# Side-chain swaps in a minibinder for a Thalassolituus helicase

A tryptophan stands out from a helix near the start of the target chain, with aliphatic side chains and several arginines and lysines around it. The target is a helicase from Thalassolituus, possibly a single domain of it, and the binder is a 94-residue minibinder. All structures and effects described here are computed, and none has been confirmed by experiment.

Target sequence: MIKFRLLLWLMARMMKKAAKTNAEFRAQLEGQDFVFQIQTEDKQTVRHFVVKDGKVKSKGKAHADPAFTISFVSAHKGLKIMTAKDRNAFMRGIQEKDILLSGDLTKLMWFQGISKYLKP

Starting binder: NVKKTREIVEETKQGIPNAPEGMAILEVVLPQLYAELKANGNDPEIKEQIREAKQMYKDLQIELPYVQKEHKKYSKLLKKLIAEYIAKNGILPN

A model of the two together, with the target as the first chain:
């Protein structure tokens, strides 16, 4: 679904802008050097994010070896969970098996910590 | 059918991009990206953002008639059901 693809693209742009304009967000990038990926289980929507040297780079394709991956059961579920005002929506998505996490899960705490810079 | 209609209207109401909103966003952002590219000497990362934005815009144009048709259809029904709920209960359902 193109709506989820647009959301992930906007998310990447917001991170790149925040890296230039928001000192609190830049502090969250300090010392980070990893790749994370967000996708649907069928991989019809996929985007990876390279966090390195205080910058965020991103492409709408799969990375060869992301450090961790967030997989949504569908693009609709991904949209709903990522835009939810309920801070528990992500954890509930994991419990209900709408989200599959793989890779280095210690980076999940980092991802949740930056979510506030990606929403108004 | 009420659940399905409510979900579509809630997605639009909660700011989830639909085709017209997605196209409008890209129409604002694309000139910004071209200005950034000019200021940064053909930066490959900015070129990739532009390429992705243009492809999404094209794909949204294909979706536009369908999305507008579905939104009109379900929005009218949901408004009717909300009005009936208020008439019976004296309060808003959501």
């Amino acid at each position: 679904m193109i709506k989820f693809r647009l959301l992930l693209w906007l998310m990447a742009r917001m991170m790149k802008k925040a890296a230039k304009t928001n000192a609190e967000f830049r502090a969250q990038l300090e010392g980070q050097d990893f790749v994370f990926q967000i996708q649907t289980e069928d991989k019809q929507t996929v985007r990876h994010f390279v966090v390195k040297d205080g910058k965020v780079k991103s492409k709408g394709k799969a990375h060869a070896d992301p450090a961790f991956t967030i997989s949504f059961v569908s693009a609709h579920k991904g949209l709903k969970i990522m835009t939810a005002k309920d801070r528990n929506a992500f954890m509930r998505g994991i419990q209900e098996k709408d989200i599959l996490l793989s890779g280095d899960l210690t980076k999940l705490m980092w991802f949740q910590g930056i979510s506030k810079y990606l929403k108004p | 059918n009420v659940k399905k209609t409510r979900e579509i209207v809630e997605e639009t109401k909660q700011g989830i991009p639909n085709a017209p909103e997605g196209m409008a966003i890209l129409e604002v952002v694309l000139p910004q990206l071209y200005a950034e590219l000019k200021a940064n000497g053909n930066d490959p990362e900015i070129k990739e953002q532009i390429r992705e934005a243009k492809q999404m815009y094209k794909d949204l144009q294909i979706e536009l008639p369908y999305v507008q048709k579905e939104h009109k259809k379900y929005s009218k029904l949901l408004k009717k059901l909300i009005a009936e709920y208020i008439a019976k209960n004296g309060i808003l359902p959501n």

Two binder helices meet the site. Helix 1 runs along target L6, W9, L10 and R13, while helix 2 stretches from target K16 and K57 past W9 to I2 and R5. Each candidate carries one or more swaps in the binder and is compared with the current lead, which is at first the starting design.

## Acidic residues facing target R47 and R13

The first candidate carries E52->Q in helix 2. Binder E52 rests against target W9, forms a salt bridge with target R47 and hydrogen bonds to the backbone of target G60. The predicted effect is strongly negative, and the binder can no longer be placed reliably. Glutamine has nearly the same shape but no charge, which suggests that the carboxylate is what matters.

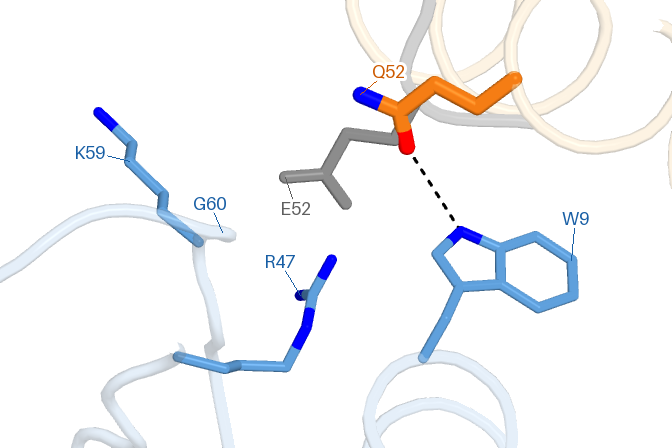
E52->Q is shown with the old side chain in gray, the new one in orange, and target W9, R47, K59 and G60 in blue. In every panel, a dashed line is a polar contact in that particular model; only those that persist from model to model count as bonds in the text.

In helix 1, E36->Q changes a glutamate that pairs with target R13. Here the predicted effect is negative. No dependable binding arrangement emerges, plausibly because a neutral amide cannot replace the charge attraction to the arginine.

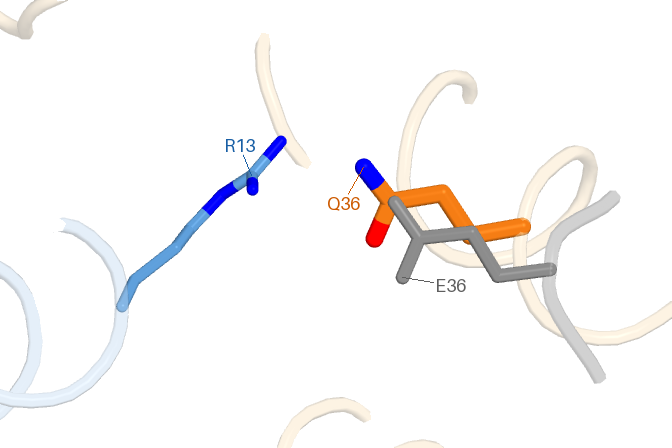
E36->Q is shown beside target R13.

The next candidate combines N18->E and E36->W, both in helix 1. Binder N18 only grazes target K3, while E36 holds the salt bridge to target R13. Together the swaps have a strongly negative predicted effect and leave the binder's position uncertain. Trading an acid for a bulky ring at position 36 is a likely contributor, but the two swaps cannot be judged separately.

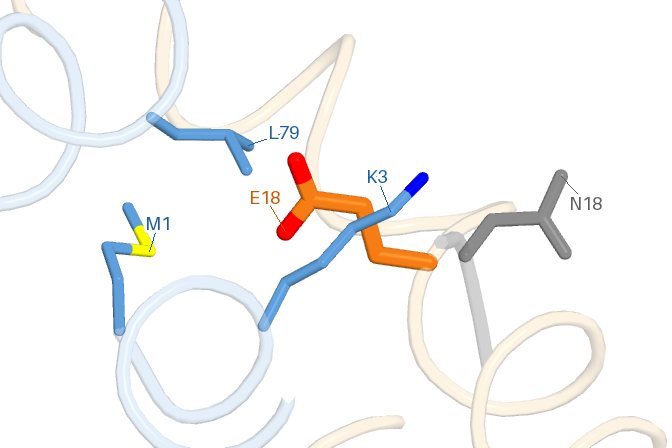
N18->E is shown with target M1, K3 and L79.

## Helix 2 along target W9 and R5

A53->L enlarges a binder alanine whose methyl group lies against target W9. The predicted effect is negative by a wide margin, with no trustworthy model of the complex. There is probably too little room beside the indole ring for a leucine.

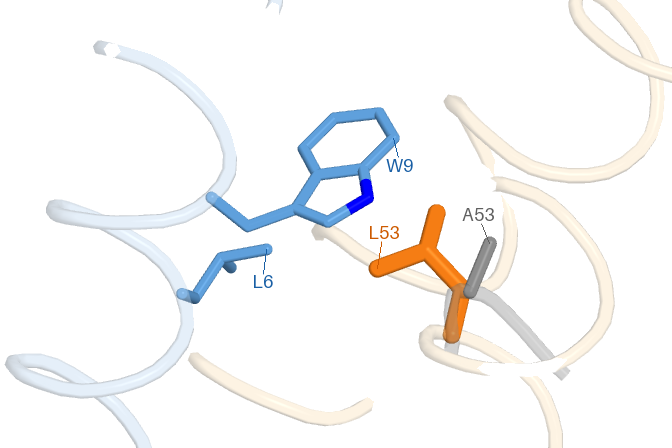
A53->L is shown with target L6 and W9.

E52->R reverses the charge of the glutamate that contacts target W9, R47 and G60. This candidate has a strongly negative predicted effect and finds no settled placement. The salt bridge is no longer possible, and repulsion from target R47 may add to that loss.

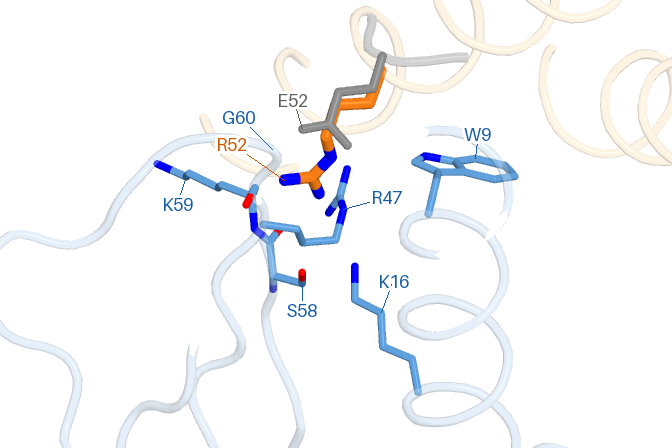
E52->R is laid onto the earlier design's pose, with target W9, K16, R47, S58, K59 and G60.

Farther along helix 2, D59->F replaces an aspartate that touches target I2 and pairs with target R5. The predicted effect is neutral, so the swap is not kept. The binder shifts, and F59 retains the contact with target I2 without the salt bridge. Either that charge pair contributes little or the ring makes up for it.

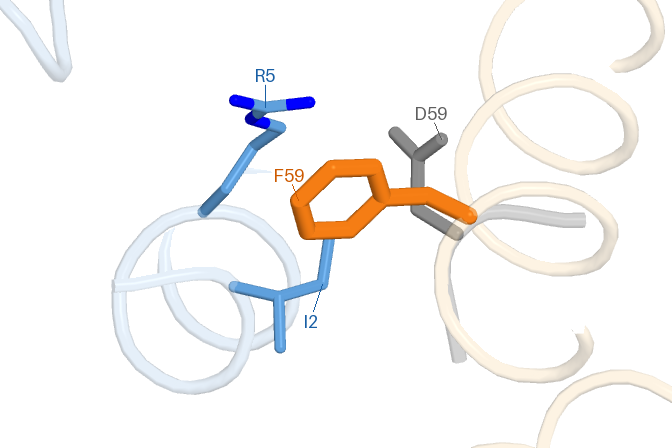
D59->F is shown with target I2 and R5.

## Nonpolar positions on both helices

L26->Q puts a polar side chain in helix 1, where leucine sits against target L6 and W9. The predicted effect is negative, and the complex is too uncertain for contacts to be assigned. An amide is likely a poor match for this greasy patch, where it would shed water with little in return.

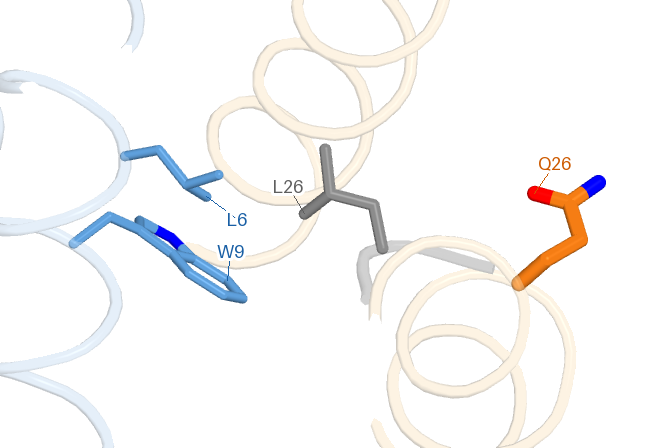
L26->Q is laid onto the earlier design's pose, with target L6 and W9.

L26->M offers the same two target residues a flexible, nonpolar side chain. Its predicted effect is negligible, and the starting design remains the current lead. M26 keeps the contact with target W9 but not with L6. Taken together, the two swaps suggest that hydrophobic character matters more here than exact shape.

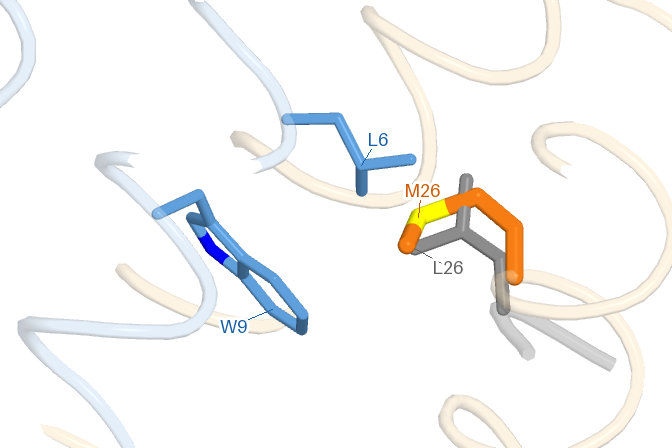
L26->M is shown with target L6 and W9.

A53->G removes the binder methyl group that meets target W9. The predicted effect is positive, and this candidate becomes the current lead. G53 scarcely reaches the tryptophan, and the binder settles differently: its L92 now meets target L10, while its E45 loses a hydrogen bond to the backbone of target S58. Glycine usually costs a helix some stability, but with leucine faring so poorly, the likely reading is that this spot benefits from extra room.

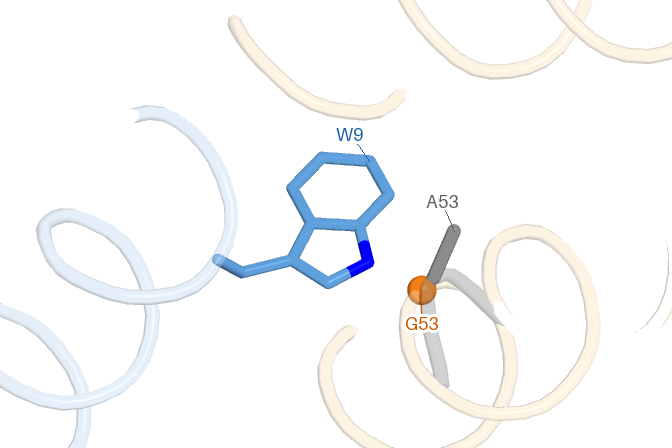
A53->G is shown beside target W9.

V9->L enlarges a binder valine in helix 1 that has no consistent contact with the target. The predicted effect is neutral, and valine stays. Leucine makes no lasting contact either, as expected for a position away from the interface.

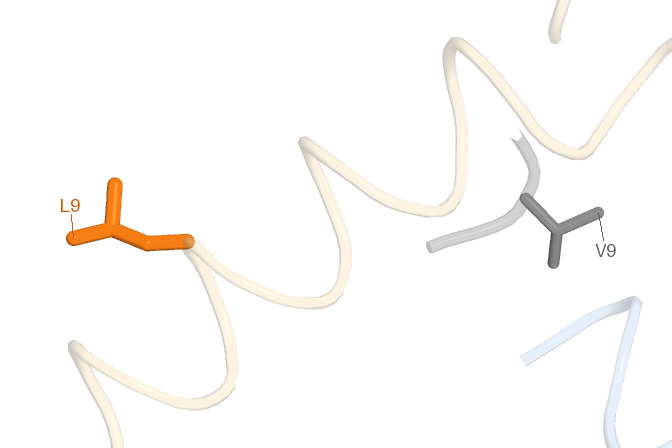
V9->L is shown with the old binder laid onto the new pose and no target residue near enough to draw.

## Helix 1 beside target R13

Q32->E adds a negative charge where binder glutamine hydrogen bonds to target R13. With a positive predicted effect, the swap is carried into the current lead. The hydrogen bond becomes a salt bridge, and elsewhere binder E63 gains contact with target I2 as binder L92 leaves target L10. A second acid alongside binder E36 probably complements the arginine better than an amide does.

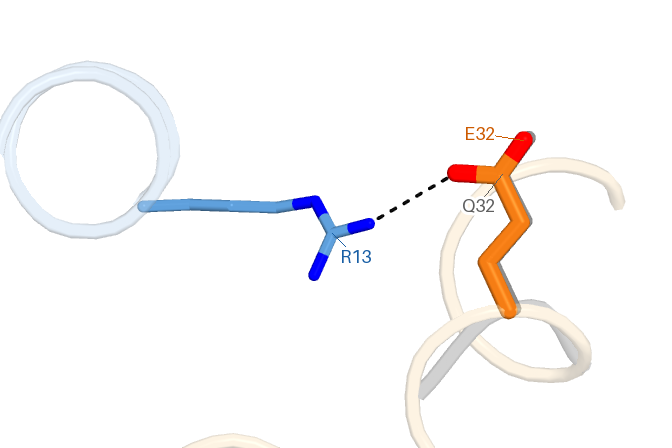
Q32->E is shown with target R13.

E32->W exchanges that salt-bridging glutamate for a large aromatic residue. The predicted effect is strongly negative. W32 hardly engages target R13, and the binder moves, losing the contacts of its N18 with target K3 and of its V29 with target R13. Binder E36 gains a salt bridge to target K20, which apparently cannot offset the missing charge and added bulk.

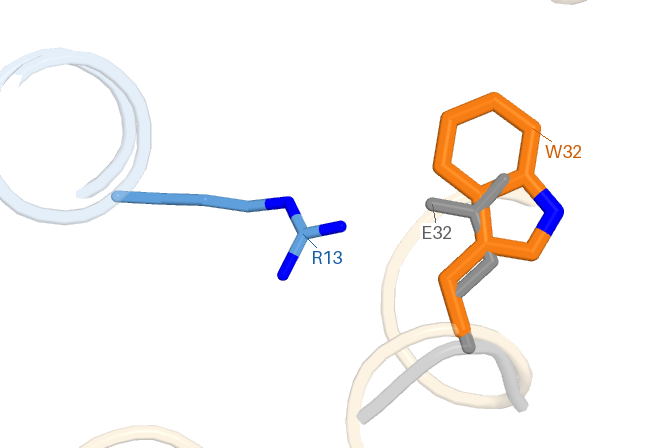
E32->W is shown with target R13.

E32->L puts a smaller hydrophobic residue in place of the same partner of target R13. The result is a negative predicted effect, so E32 stays. L32 only brushes the arginine. Binder Q49 and I91 pick up contacts with target R13 and M14, respectively, but binder N18 loses its hydrogen bond to target K3 and binder E63 parts from target I2. The series suggests that this position favors a polar partner for the arginine, preferably an acid.

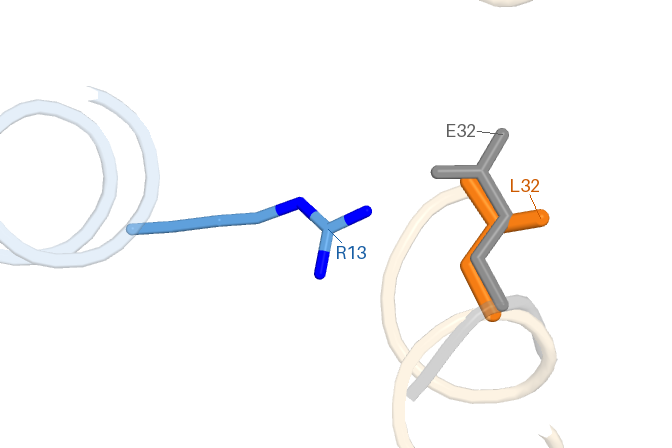
E32->L is shown with target R13.

## Polar contacts at target K57, K3 and R47

E45->D shortens a helix 2 acid that, in the current lead, lies against target K57. The predicted effect is neutral, and the swap is set aside. D45 keeps that contact and adds a salt bridge to the same lysine. The contacts do not explain why this brings no gain.

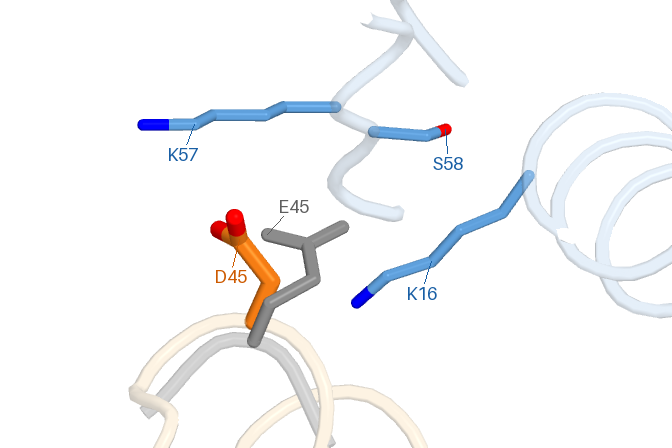
E45->D is shown with target K16, K57 and S58.

N18->D alters a helix 1 asparagine that now touches target K3 and hydrogen bonds to it. This swap has a positive predicted effect and joins the current lead. D18 stays against the lysine and forms a salt bridge, so the gain likely comes from adding charge without changing shape. The earlier N18->E came paired with E36->W and says little about an acid here on its own.

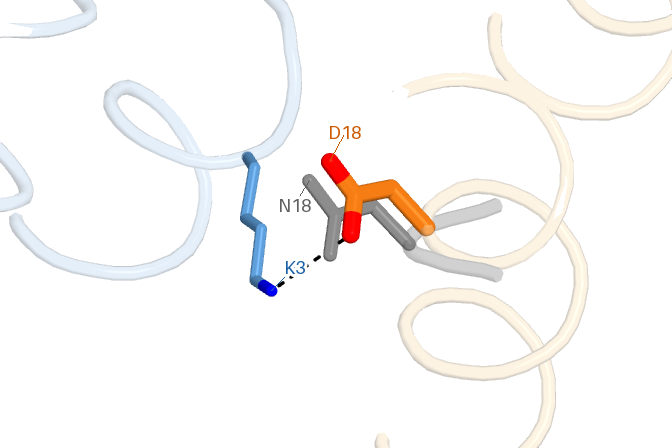
N18->D is shown beside target K3.

E52->S trims the glutamate that spans target W9, R47 and G60 to a short hydroxyl side chain. A strongly negative predicted effect follows. S52 hydrogen bonds to target W9 but reaches neither R47 nor G60. Among other rearrangements, binder Q49 loses its backbone hydrogen bond to target W9 and its contact with target K16, while binder E11 and D59 gain contacts with target H76 and I2. All three replacements of E52 point to a need for its carboxylate.

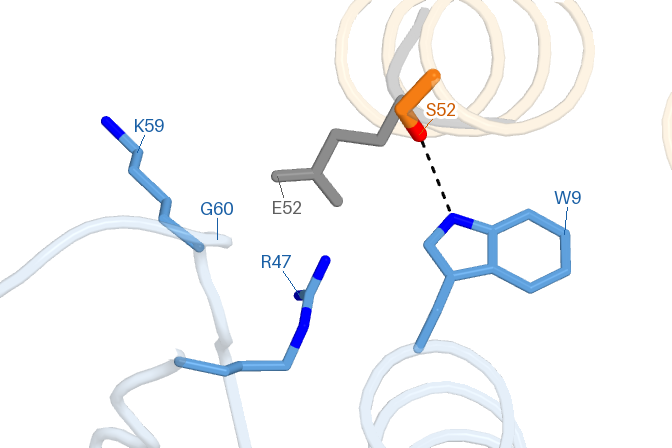
E52->S is shown with target W9, R47, K59 and G60.

## Packing along the target helix

L60->M lengthens a helix 2 side chain that contacts target I2. The predicted effect is essentially nil, and the current lead is unchanged. M60 reaches target L6 as well as I2, so an extra contact from a flexible chain seems insufficient by itself.

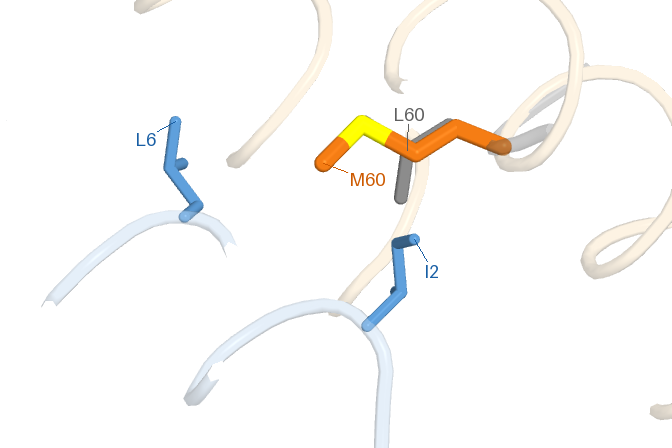
L60->M is shown with target I2 and L6.

L33->V shortens a helix 1 residue that leans on target W9 and R13. The predicted effect is neutral, and leucine is retained. V33 preserves both contacts. Binder Q49 trades its contact with target K16 for a hydrogen bond to target R13, while that arginine loses its contact with binder V29 and its salt bridge to binder E32. These changes may offset one another, although the contacts alone do not show why the losses are tolerated.

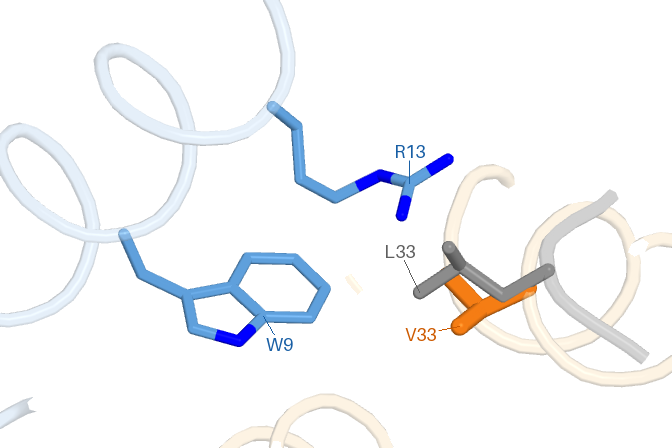
L33->V is shown with target W9 and R13.

Another candidate pairs P17->I in helix 1 with L60->F in helix 2. Binder P17 has no persistent target contact, and L60 touches target I2. The predicted effect is positive, and both swaps enter the current lead. I17 still makes no regular contact, F60 covers target I2 and L6, and binder E45 regains its contact with target K16 and its hydrogen bond to the backbone of target S58. A rigid ring may fill the patch better than methionine, and removing proline may regularize helix 1, but neither swap is tested alone.

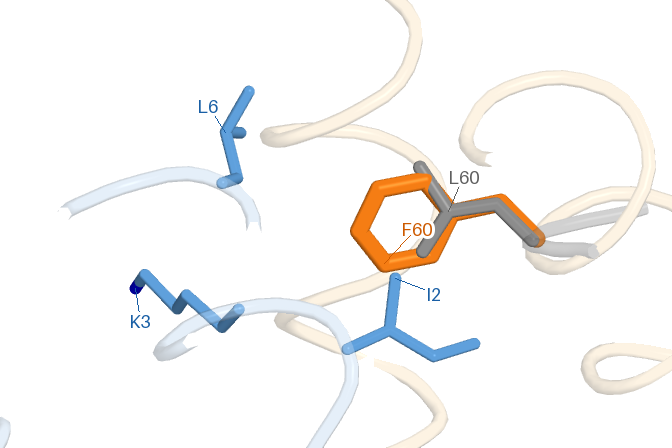
L60->F is shown with target I2, K3 and L6.

## The interface as a whole

The best design is this last candidate, which carries P17->I, N18->D, Q32->E, A53->G and L60->F. Relative to the start, their combined predicted effect is strongly positive, and the interface is modelled with confidence.

Final binder: NVKKTREIVEETKQGIIDAPEGMAILEVVLPELYAELKANGNDPEIKEQIREGKQMYKDFQIELPYVQKEHKKYSKLLKKLIAEYIAKNGILPN

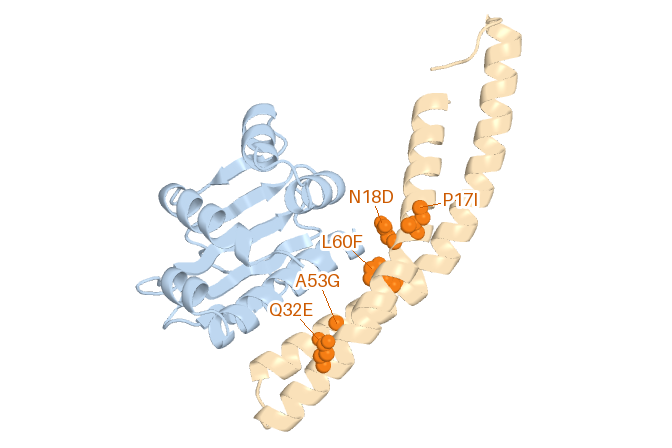
The final complex is shown with the target in pale blue, the binder in pale orange, and side chains that differ from the start as orange spheres.

The predictions favor a binder that surrounds target W9 with nonpolar side chains while leaving the ring room. Binder L26, V29, L33 and M56 supply that packing, with I25 covering target L6 and L10 nearby. Methionine is tolerated at binder position 26 and valine at 33, and glycine does best of the residues tried at 53. Position 60 suits a hydrophobic residue against target I2 and L6, with phenylalanine favored in combination with binder I17.

Around this core, the predictions favor acids facing particular basic residues. Binder E52, linking target R47 and the G60 backbone, accepts none of the replacements tried. Binder E32 and E36 are preferred opposite target R13, and binder D18 opposite target K3, whereas positions 45 and 59 appear more forgiving. The changes to avoid are removing the charge at binder positions 32, 36 or 52, placing a bulky ring at 32, crowding the target tryptophan from 53, and making 26 polar.